The target was a DUF1801 domain-containing protein from Flavicella, possibly a single domain of it: MELNSLDAFYDKLQEPTKSCLLAIRQLLLSYDTDICELKKYGLPFFYYKKKAFCYLWKDKKSQEPYIGIHRGYLIEHPKLIKGTRTRIKIFPIHPEQDIDKDTLFEILDLAKLHYK

The starting binder was a nanobody, numbered sequentially along the chain rather than by an antibody scheme: QVQLVESGGGLVRTGGSLRLSCAASGSGFDIYQAKWYRQAPGLQREWIATINDIDEVSYASSVEGRFTGSRENEETVYLYLNNLEPEDTAVYYCEVTDEDSRETYWGQGTQVTVSS

Modelled complex:
Amino acid sequence: MELNSLDAFYDKLQEPTKSCLLAIRQLLLSYDTDICELKKYGLPFFYYKKKAFCYLWKDKKSQEPYIGIHRGYLIEHPKLIKGTRTRIKIFPIHPEQDIDKDTLFEILDLAKLHYK
Amino acid sequence: QVQLVESGGGLVRTGGSLRLSCAASGSGFDIYQAKWYRQAPGLQREWIATINDIDEVSYASSVEGRFTGSRENEETVYLYLNNLEPEDTAVYYCEVTDEDSRETYWGQGTQVTVSS
């Protein structure tokens, strides 16, 4: 059975955000073969070792997209923003800019250490 | 075996505040979702708040604006009770859902008593 609702999430986005998040989706799925994507709360969630690893969403006020790192509280990285959150940290996405793959994978490497 | 311990209850005067905590313990247990309920003597259990796995919180209308839920980490959630009224007197329970098994667990409850 196809998960058409996940594809619909991406297909409904406007450019340049649509192309940007589709590229990020592929980077996340390619990062580790144990990562899988599923839909929760209408959002793409990425699981690693049967636990929530990260998700794609947007800030409701600014409408700027971000990657939410579920166990962000366990890692320190200058590009992760805590804000008012206690557990999750976010990696902001700037759709008008090239994706900083090296920084993204650096963050994912740090996060992955806290999964068994 | 998962053990849930609610704590932070007590006796407080009208207008006072308390912080309730719900701590889950057990090898590999991660809270997927936590819900807070309360039950006054002779009444049915009332849902009051839900904290999801991206730390968004929803509230029953009876407590919205006065109570604030939050998540510390994968094992602990809080409920801040502010501007307490005698009608808030109840045993407060947390119900947590485990990330992996999706089974739910209940704690024994913590008593909150609000005096006039």

All structures and binding outcomes described here were computed, not measured.

Round 1 put alanine in place of Asp55 in the binder's CDR2 and was predicted to be harmless. The salt bridge to target Arg87 disappeared and the binder repositioned. In CDR1, Gly28 and Asp30 lost contacts with target Lys51 and Arg71, while Asp30 and Tyr32 gained hydrogen bonds to target Tyr73 and Lys40, respectively. These gains may have offset the losses. The starting design remained the running best.

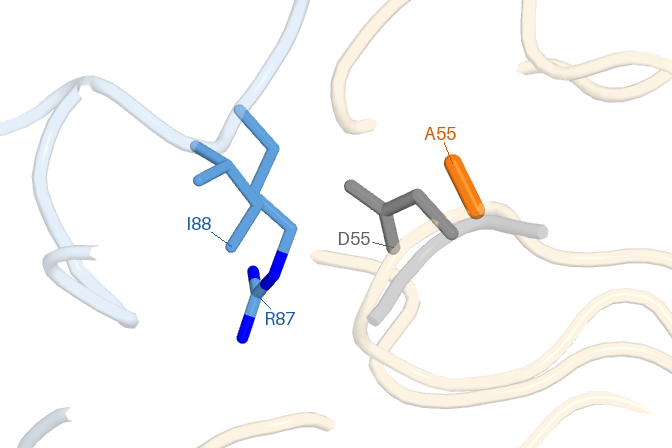
Alanine in place of binder Asp55 near target Arg87 and Ile88, with the old side chain gray, the new one orange and target residues blue. These views use one predicted model apiece and draw its polar contacts as dashes; some don't hold up in repeat predictions, and the text doesn't count them.

With methionine in place of Ile54 in CDR2, round 2 gave higher predicted affinity. Isoleucine had rested against target Phe45 and Tyr55; methionine kept these contacts and also reached Tyr41 and Leu43. Its longer, flexible side chain probably covered this hydrophobic patch more fully. Binder Asp53 also gained a hydrogen bond to target His70 and a salt bridge to Arg87. This variant became the running best.

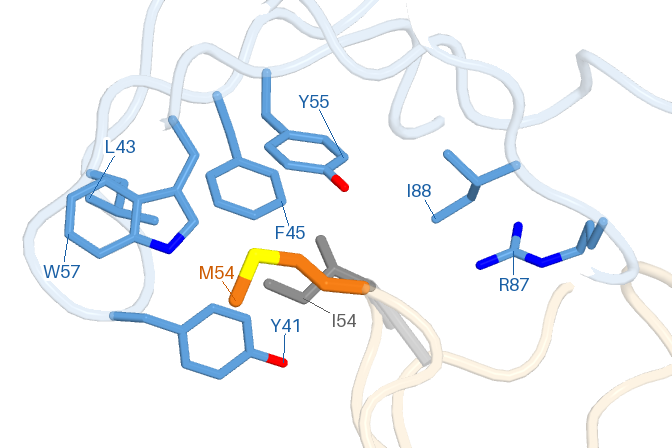
Methionine in place of binder Ile54, with target Tyr41, Leu43, Phe45 and Tyr55.

Round 3 combined lysine in place of Tyr32 in CDR1 with methionine in place of Glu99 and glutamate in place of Arg102 in CDR3. Predicted affinity was far lower, and the binder could not be placed reliably. Tyr32 had lain against target Lys40, Glu99 had formed a salt bridge with Lys40 and a hydrogen bond with Tyr47, and Arg102 had only grazed Tyr47. Removing an acid and adding a positive charge near Lys40 may have been responsible. The set was discarded.

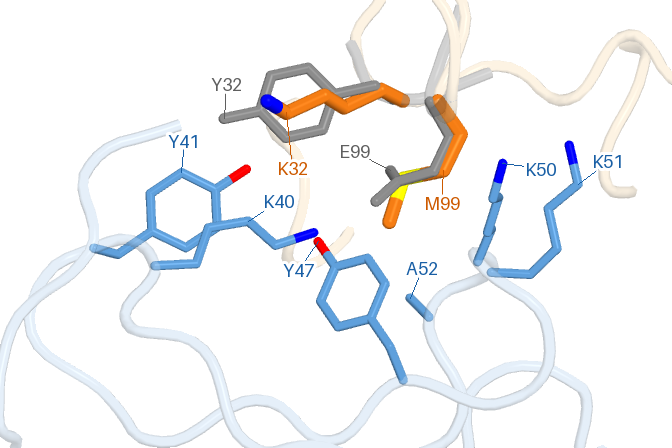
Methionine in place of binder Glu99 and lysine in place of Tyr32, overlaid on the earlier pose near target Lys40 and Tyr47.

In round 4, the binder received leucine in place of Asn52, glutamate in place of Asp53 and asparagine in place of Arg102. The combination was predicted to be very harmful and yielded no dependable complex. Asn52 had contacted target Tyr41. Beside it in CDR2, Asp53 had formed salt bridges with target Lys40 and Arg87 and backbone hydrogen bonds with Tyr41, His70 and Arg87. A longer acid may not fit that network, although its effect was not isolated. None was kept.

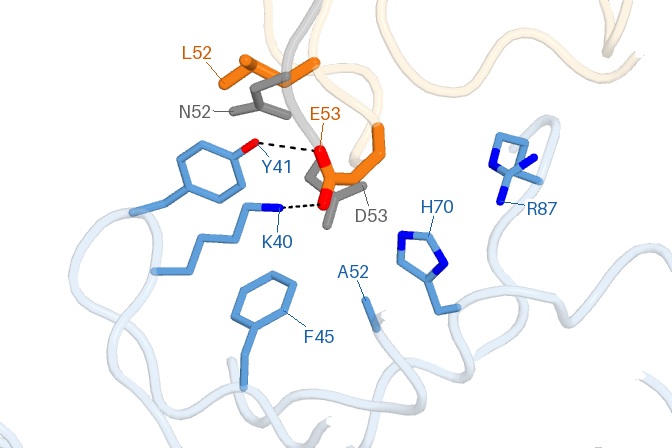
Glutamate in place of binder Asp53 and leucine in place of Asn52, with target Lys40, Tyr41, His70 and Arg87.

Round 5 tested aspartate in place of binder Asn52 alone. Predicted affinity fell sharply, leaving the binding mode uncertain, and asparagine was retained. Its contact with target Tyr41 does not explain so large an effect from a change that preserves shape. The neutral amide may support the CDR2 loop, or a further charge beside binder Asp53 may be poorly accommodated.

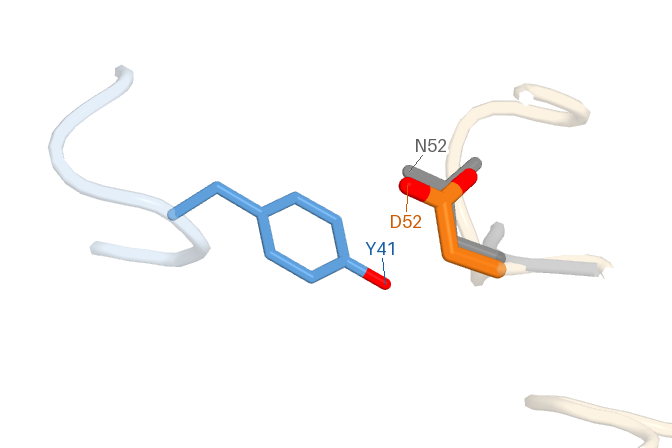
Aspartate in place of binder Asn52, overlaid on the earlier pose beside target Tyr41.

Serine in place of Asp30, phenylalanine in place of Tyr32 and asparagine in place of Asp53, made together in the binder in round 6, were predicted to be very harmful. No reliable pose emerged, and the set was dropped. It removed the charges that had paired Asp30 with target Arg71 and Asp53 with target Lys40 and Arg87, a plausible cost on this basic surface. Position 32, next to target Lys40, also lost its hydroxyl.

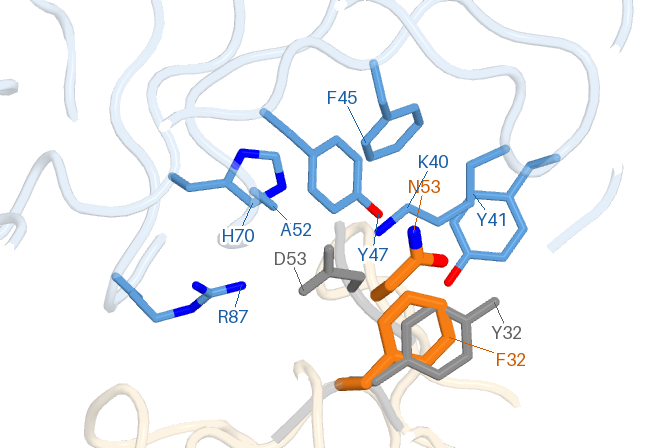
Asparagine in place of binder Asp53 and phenylalanine in place of Tyr32, overlaid on the earlier pose near target Lys40, His70 and Arg87.

Round 7 introduced aspartate in place of Gln33 in CDR1, with glutamate in place of Asp98 and leucine in place of Glu103 in CDR3. Together they were predicted to be helpful. None of the original residues had contacted the target consistently. Asp33 now formed a hydrogen bond with target Tyr41, Glu98 brushed target Lys51, and Leu103 made no lasting contact. The new bond was the most visible explanation, though not separately tested. All three substitutions entered the running best.

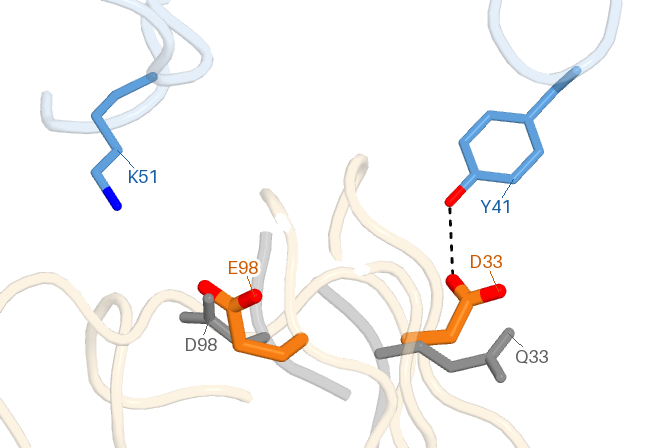
Aspartate in place of binder Gln33 and glutamate in place of Asp98, with target Tyr41 and Lys51.

For round 8, with glycine in place of binder Asp33 and isoleucine in place of Met54, predicted affinity was lower. Glycine gave up the hydrogen bond to target Tyr41. Isoleucine still met target Phe45 and Tyr55 but exchanged Tyr41 and Leu43 for Trp57 and Ile88. Binder Asp53 lost its salt bridge to target Arg87, and new contacts elsewhere apparently did not compensate. Asp33 and Met54 were retained.

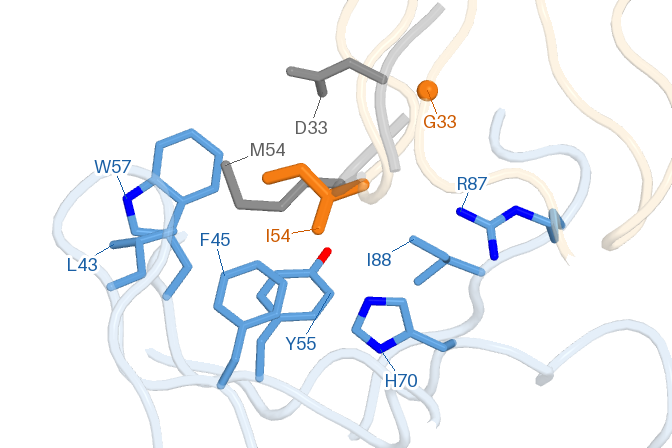
Isoleucine in place of binder Met54 and glycine in place of Asp33, with target Leu43, Phe45, Tyr55, Trp57 and Ile88.

Round 9 placed lysine in place of Phe29 and arginine in place of Asp30 in CDR1. The pair was predicted to be very harmful and gave no trustworthy complex. Phe29 had only skimmed target Lys51, whereas Asp30 had lain against it and formed a salt bridge with target Arg71. Positive charges here would probably repel both residues. Neither was kept.

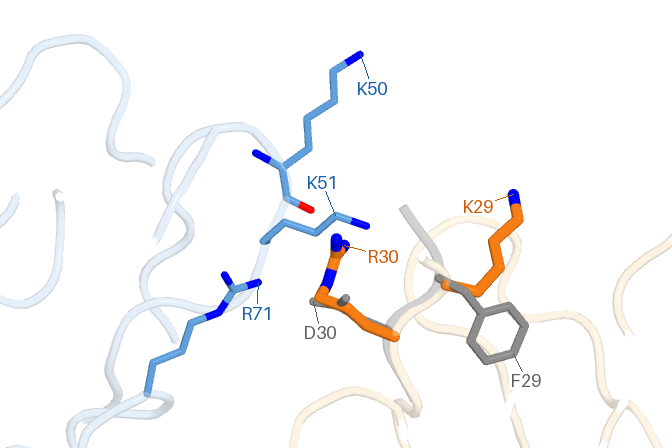
Arginine in place of binder Asp30 and lysine in place of Phe29, overlaid on the earlier pose near target Lys51 and Arg71.

In round 10, serine in place of binder Asp30 and arginine in place of Tyr32 gave much lower predicted affinity, again without a reliable pose. Serine could not supply the salt bridge to target Arg71, and arginine put a positive charge where tyrosine had met target Lys40. Either could have contributed, and both were discarded.

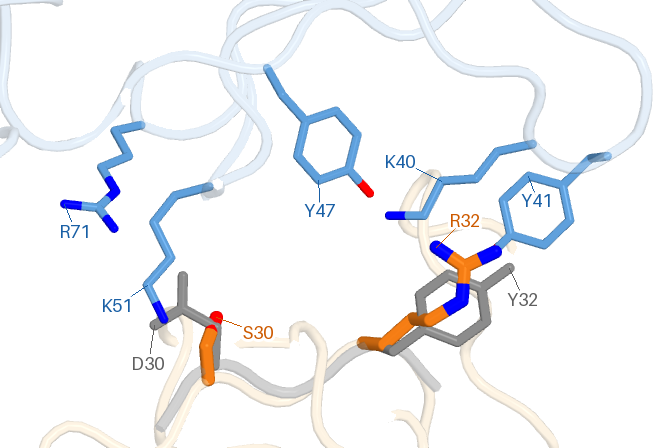
Serine in place of binder Asp30 and arginine in place of Tyr32, overlaid on the earlier pose near target Lys40, Lys51 and Arg71.

Round 11 altered CDR1 with asparagine in place of Asp30, phenylalanine in place of Tyr32 and arginine in place of Asp33. Predicted affinity dropped steeply. The binder moved, and position 30 left target Lys51 and Arg71 for Tyr73. Phe32 only grazed target Lys40 and His70, and Arg33 did not maintain the bond to target Tyr41. The loop's loss of negative charge probably suited the basic surface poorly. The running best was unchanged.

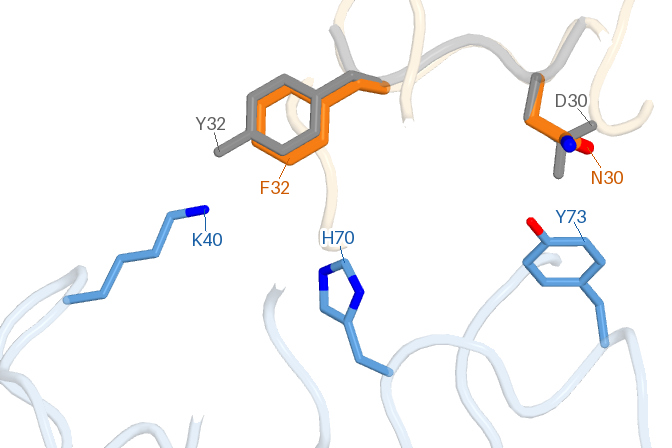
Asparagine in place of binder Asp30 and phenylalanine in place of Tyr32 near target Lys40, His70 and Tyr73, with the old binder overlaid on the new pose.

The binder in round 12 carried phenylalanine in place of Tyr32, asparagine in place of Asp53 and asparagine in place of Asp55. This set was predicted to be very harmful, left the pose unresolved and was dropped. Both aspartates had formed salt bridges with target Arg87, and Asp53 also with Lys40. Since Asp55 was dispensable in round 1, neutralizing Asp53 was the likelier cause, although the change at Tyr32 beside target Lys40 could not be excluded.

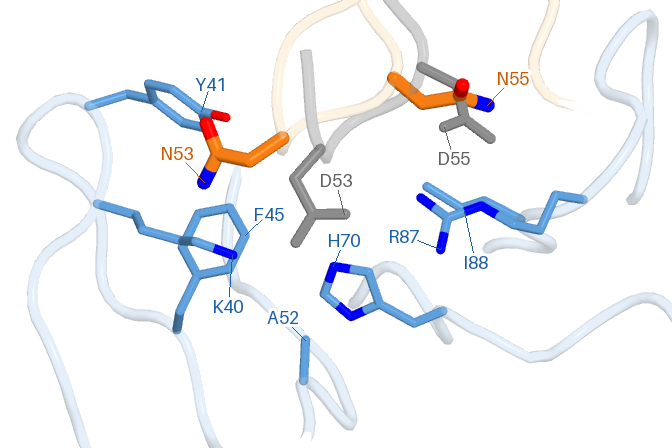
Asparagine in place of each of binder Asp53 and Asp55, overlaid on the earlier pose near target Lys40, Arg87 and Ile88.

Round 13 made a single substitution, histidine in place of binder Asp53, and predicted affinity was far lower. No dependable complex formed. The bulkier, largely neutral ring could not reproduce the salt bridges to target Lys40 and Arg87 and may have disturbed the backbone hydrogen bonds to Tyr41, His70 and Arg87. Asp53 stayed.

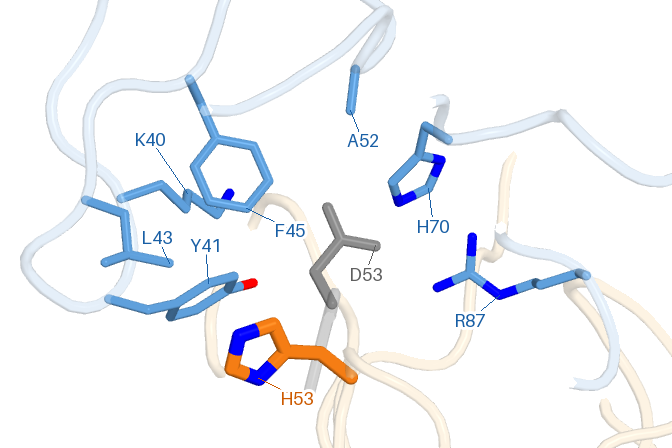
Histidine in place of binder Asp53, with target Lys40, Tyr41, His70 and Arg87.

Tyrosine in place of binder Asp33, tested alone in round 14, was predicted to be harmful. The hydrogen bond to target Tyr41 vanished and the ring found no stable partner. This supported a contribution from Asp33 to the gain in round 7, and aspartate was retained.

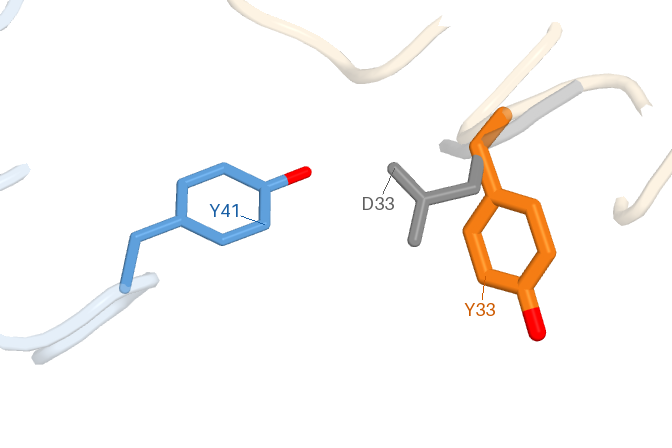
Tyrosine in place of binder Asp33, beside target Tyr41.

Round 15 paired glutamine in place of Tyr32 in CDR1 with aspartate in place of Glu56 in CDR2. Predicted affinity was higher. Where tyrosine had leaned against target Lys40, glutamine formed a hydrogen bond with it, as suits an amide beside a lysine. Glu56 had brushed target Trp57 and Lys60, while Asp56 made no persistent contact. Binder Asp53 lost its side-chain hydrogen bond to target His70. The contacts pointed to Gln32 as the source of the gain without isolating it, and both substitutions joined the running best.

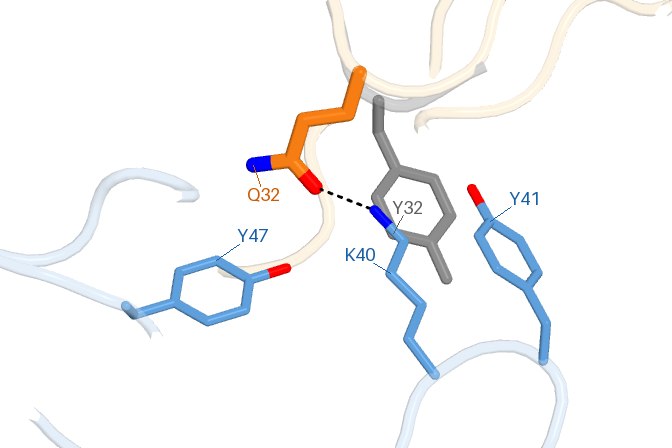
Glutamine in place of binder Tyr32, with target Lys40, Tyr41 and Tyr47.

Round 16 tested aspartate in place of binder Asn52 on this updated background. It was predicted to be very harmful, as in round 5, and produced no reliable pose. Asparagine again had contacted only target Tyr41, so the reason remained unclear, but the repeat suggested that an acid is unsuitable here. Asn52 was kept.

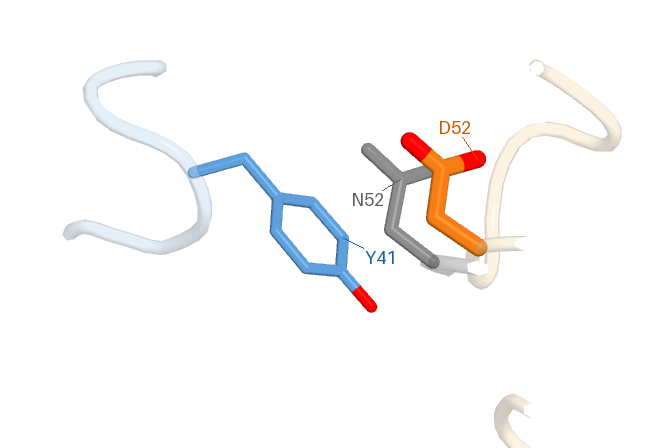
Aspartate in place of binder Asn52, superimposed on the earlier pose near target Tyr41.

In round 17, the binder received glycine in place of Phe29, glutamine in place of Asp30 and isoleucine in place of Asp53. Predicted affinity was much lower. Position 29 had no regular target contact before or after, and Gln30 merely grazed target Lys51 and Arg71, with which aspartate had formed salt bridges. Ile53 nestled against target Lys40, Tyr41, Phe45, Ala52 and His70 but lost the salt bridges to Lys40 and Arg87. Binder Gln32 also lost its bond to target Lys40. The added nonpolar contact apparently could not offset these losses, and the set was discarded.

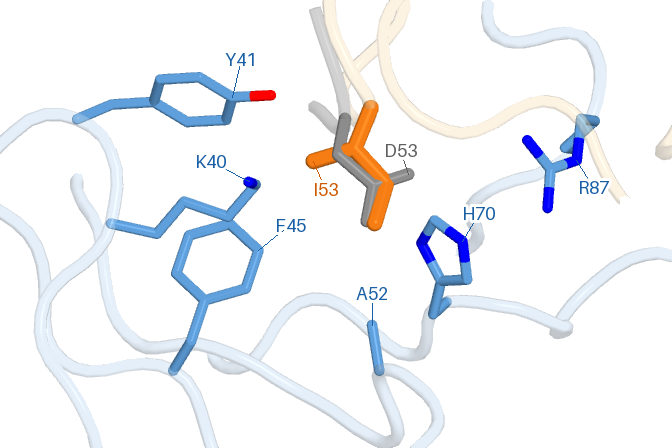
Isoleucine in place of binder Asp53, with target Lys40, Tyr41, Phe45, Ala52, His70 and Arg87.

The best design overall came from round 15 and carried Gln32, Asp33, Met54, Asp56, Glu98 and Leu103. Its interface was modelled with confidence, and its predicted affinity was far higher than that of the starting design: QVQLVESGGGLVRTGGSLRLSCAASGSGFDIQDAKWYRQAPGLQREWIATINDMDDVSYASSVEGRFTGSRENEETVYLYLNNLEPEDTAVYYCEVTEEDSRLTYWGQGTQVTVSS

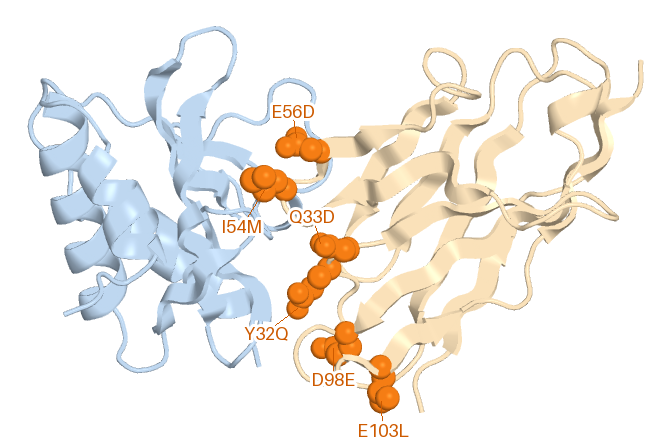
The final complex, with the target pale blue, the binder pale orange and side chains that differ from the start as orange spheres.

The predictions favored a binder that met this target's basic residues with well-placed acids. Binder Asp53 was central, pairing with target Lys40 and Arg87. Binder Asp30 engaged target Lys51 and Arg71, and binder Glu99 paired with target Lys40, though neither was varied alone. Framework Glu74, never varied, formed salt bridges with target Arg71 and Arg87. The favored design also had a neutral hydrogen-bonding side chain at binder position 32 for target Lys40, aspartate at 33 for target Tyr41, and flexible, hydrophobic methionine at 54 for target Tyr41, Leu43, Phe45 and Tyr55.

The predictions argued against replacing binder Asp53, a bulky ring at position 33 and, on the evidence of combined substitutions, removing Asp30 or adding positive charge to CDR1. Negative charge was not favored everywhere: the salt bridge from binder Asp55 was dispensable in the starting design, and position 52 preferred neutral asparagine to aspartate.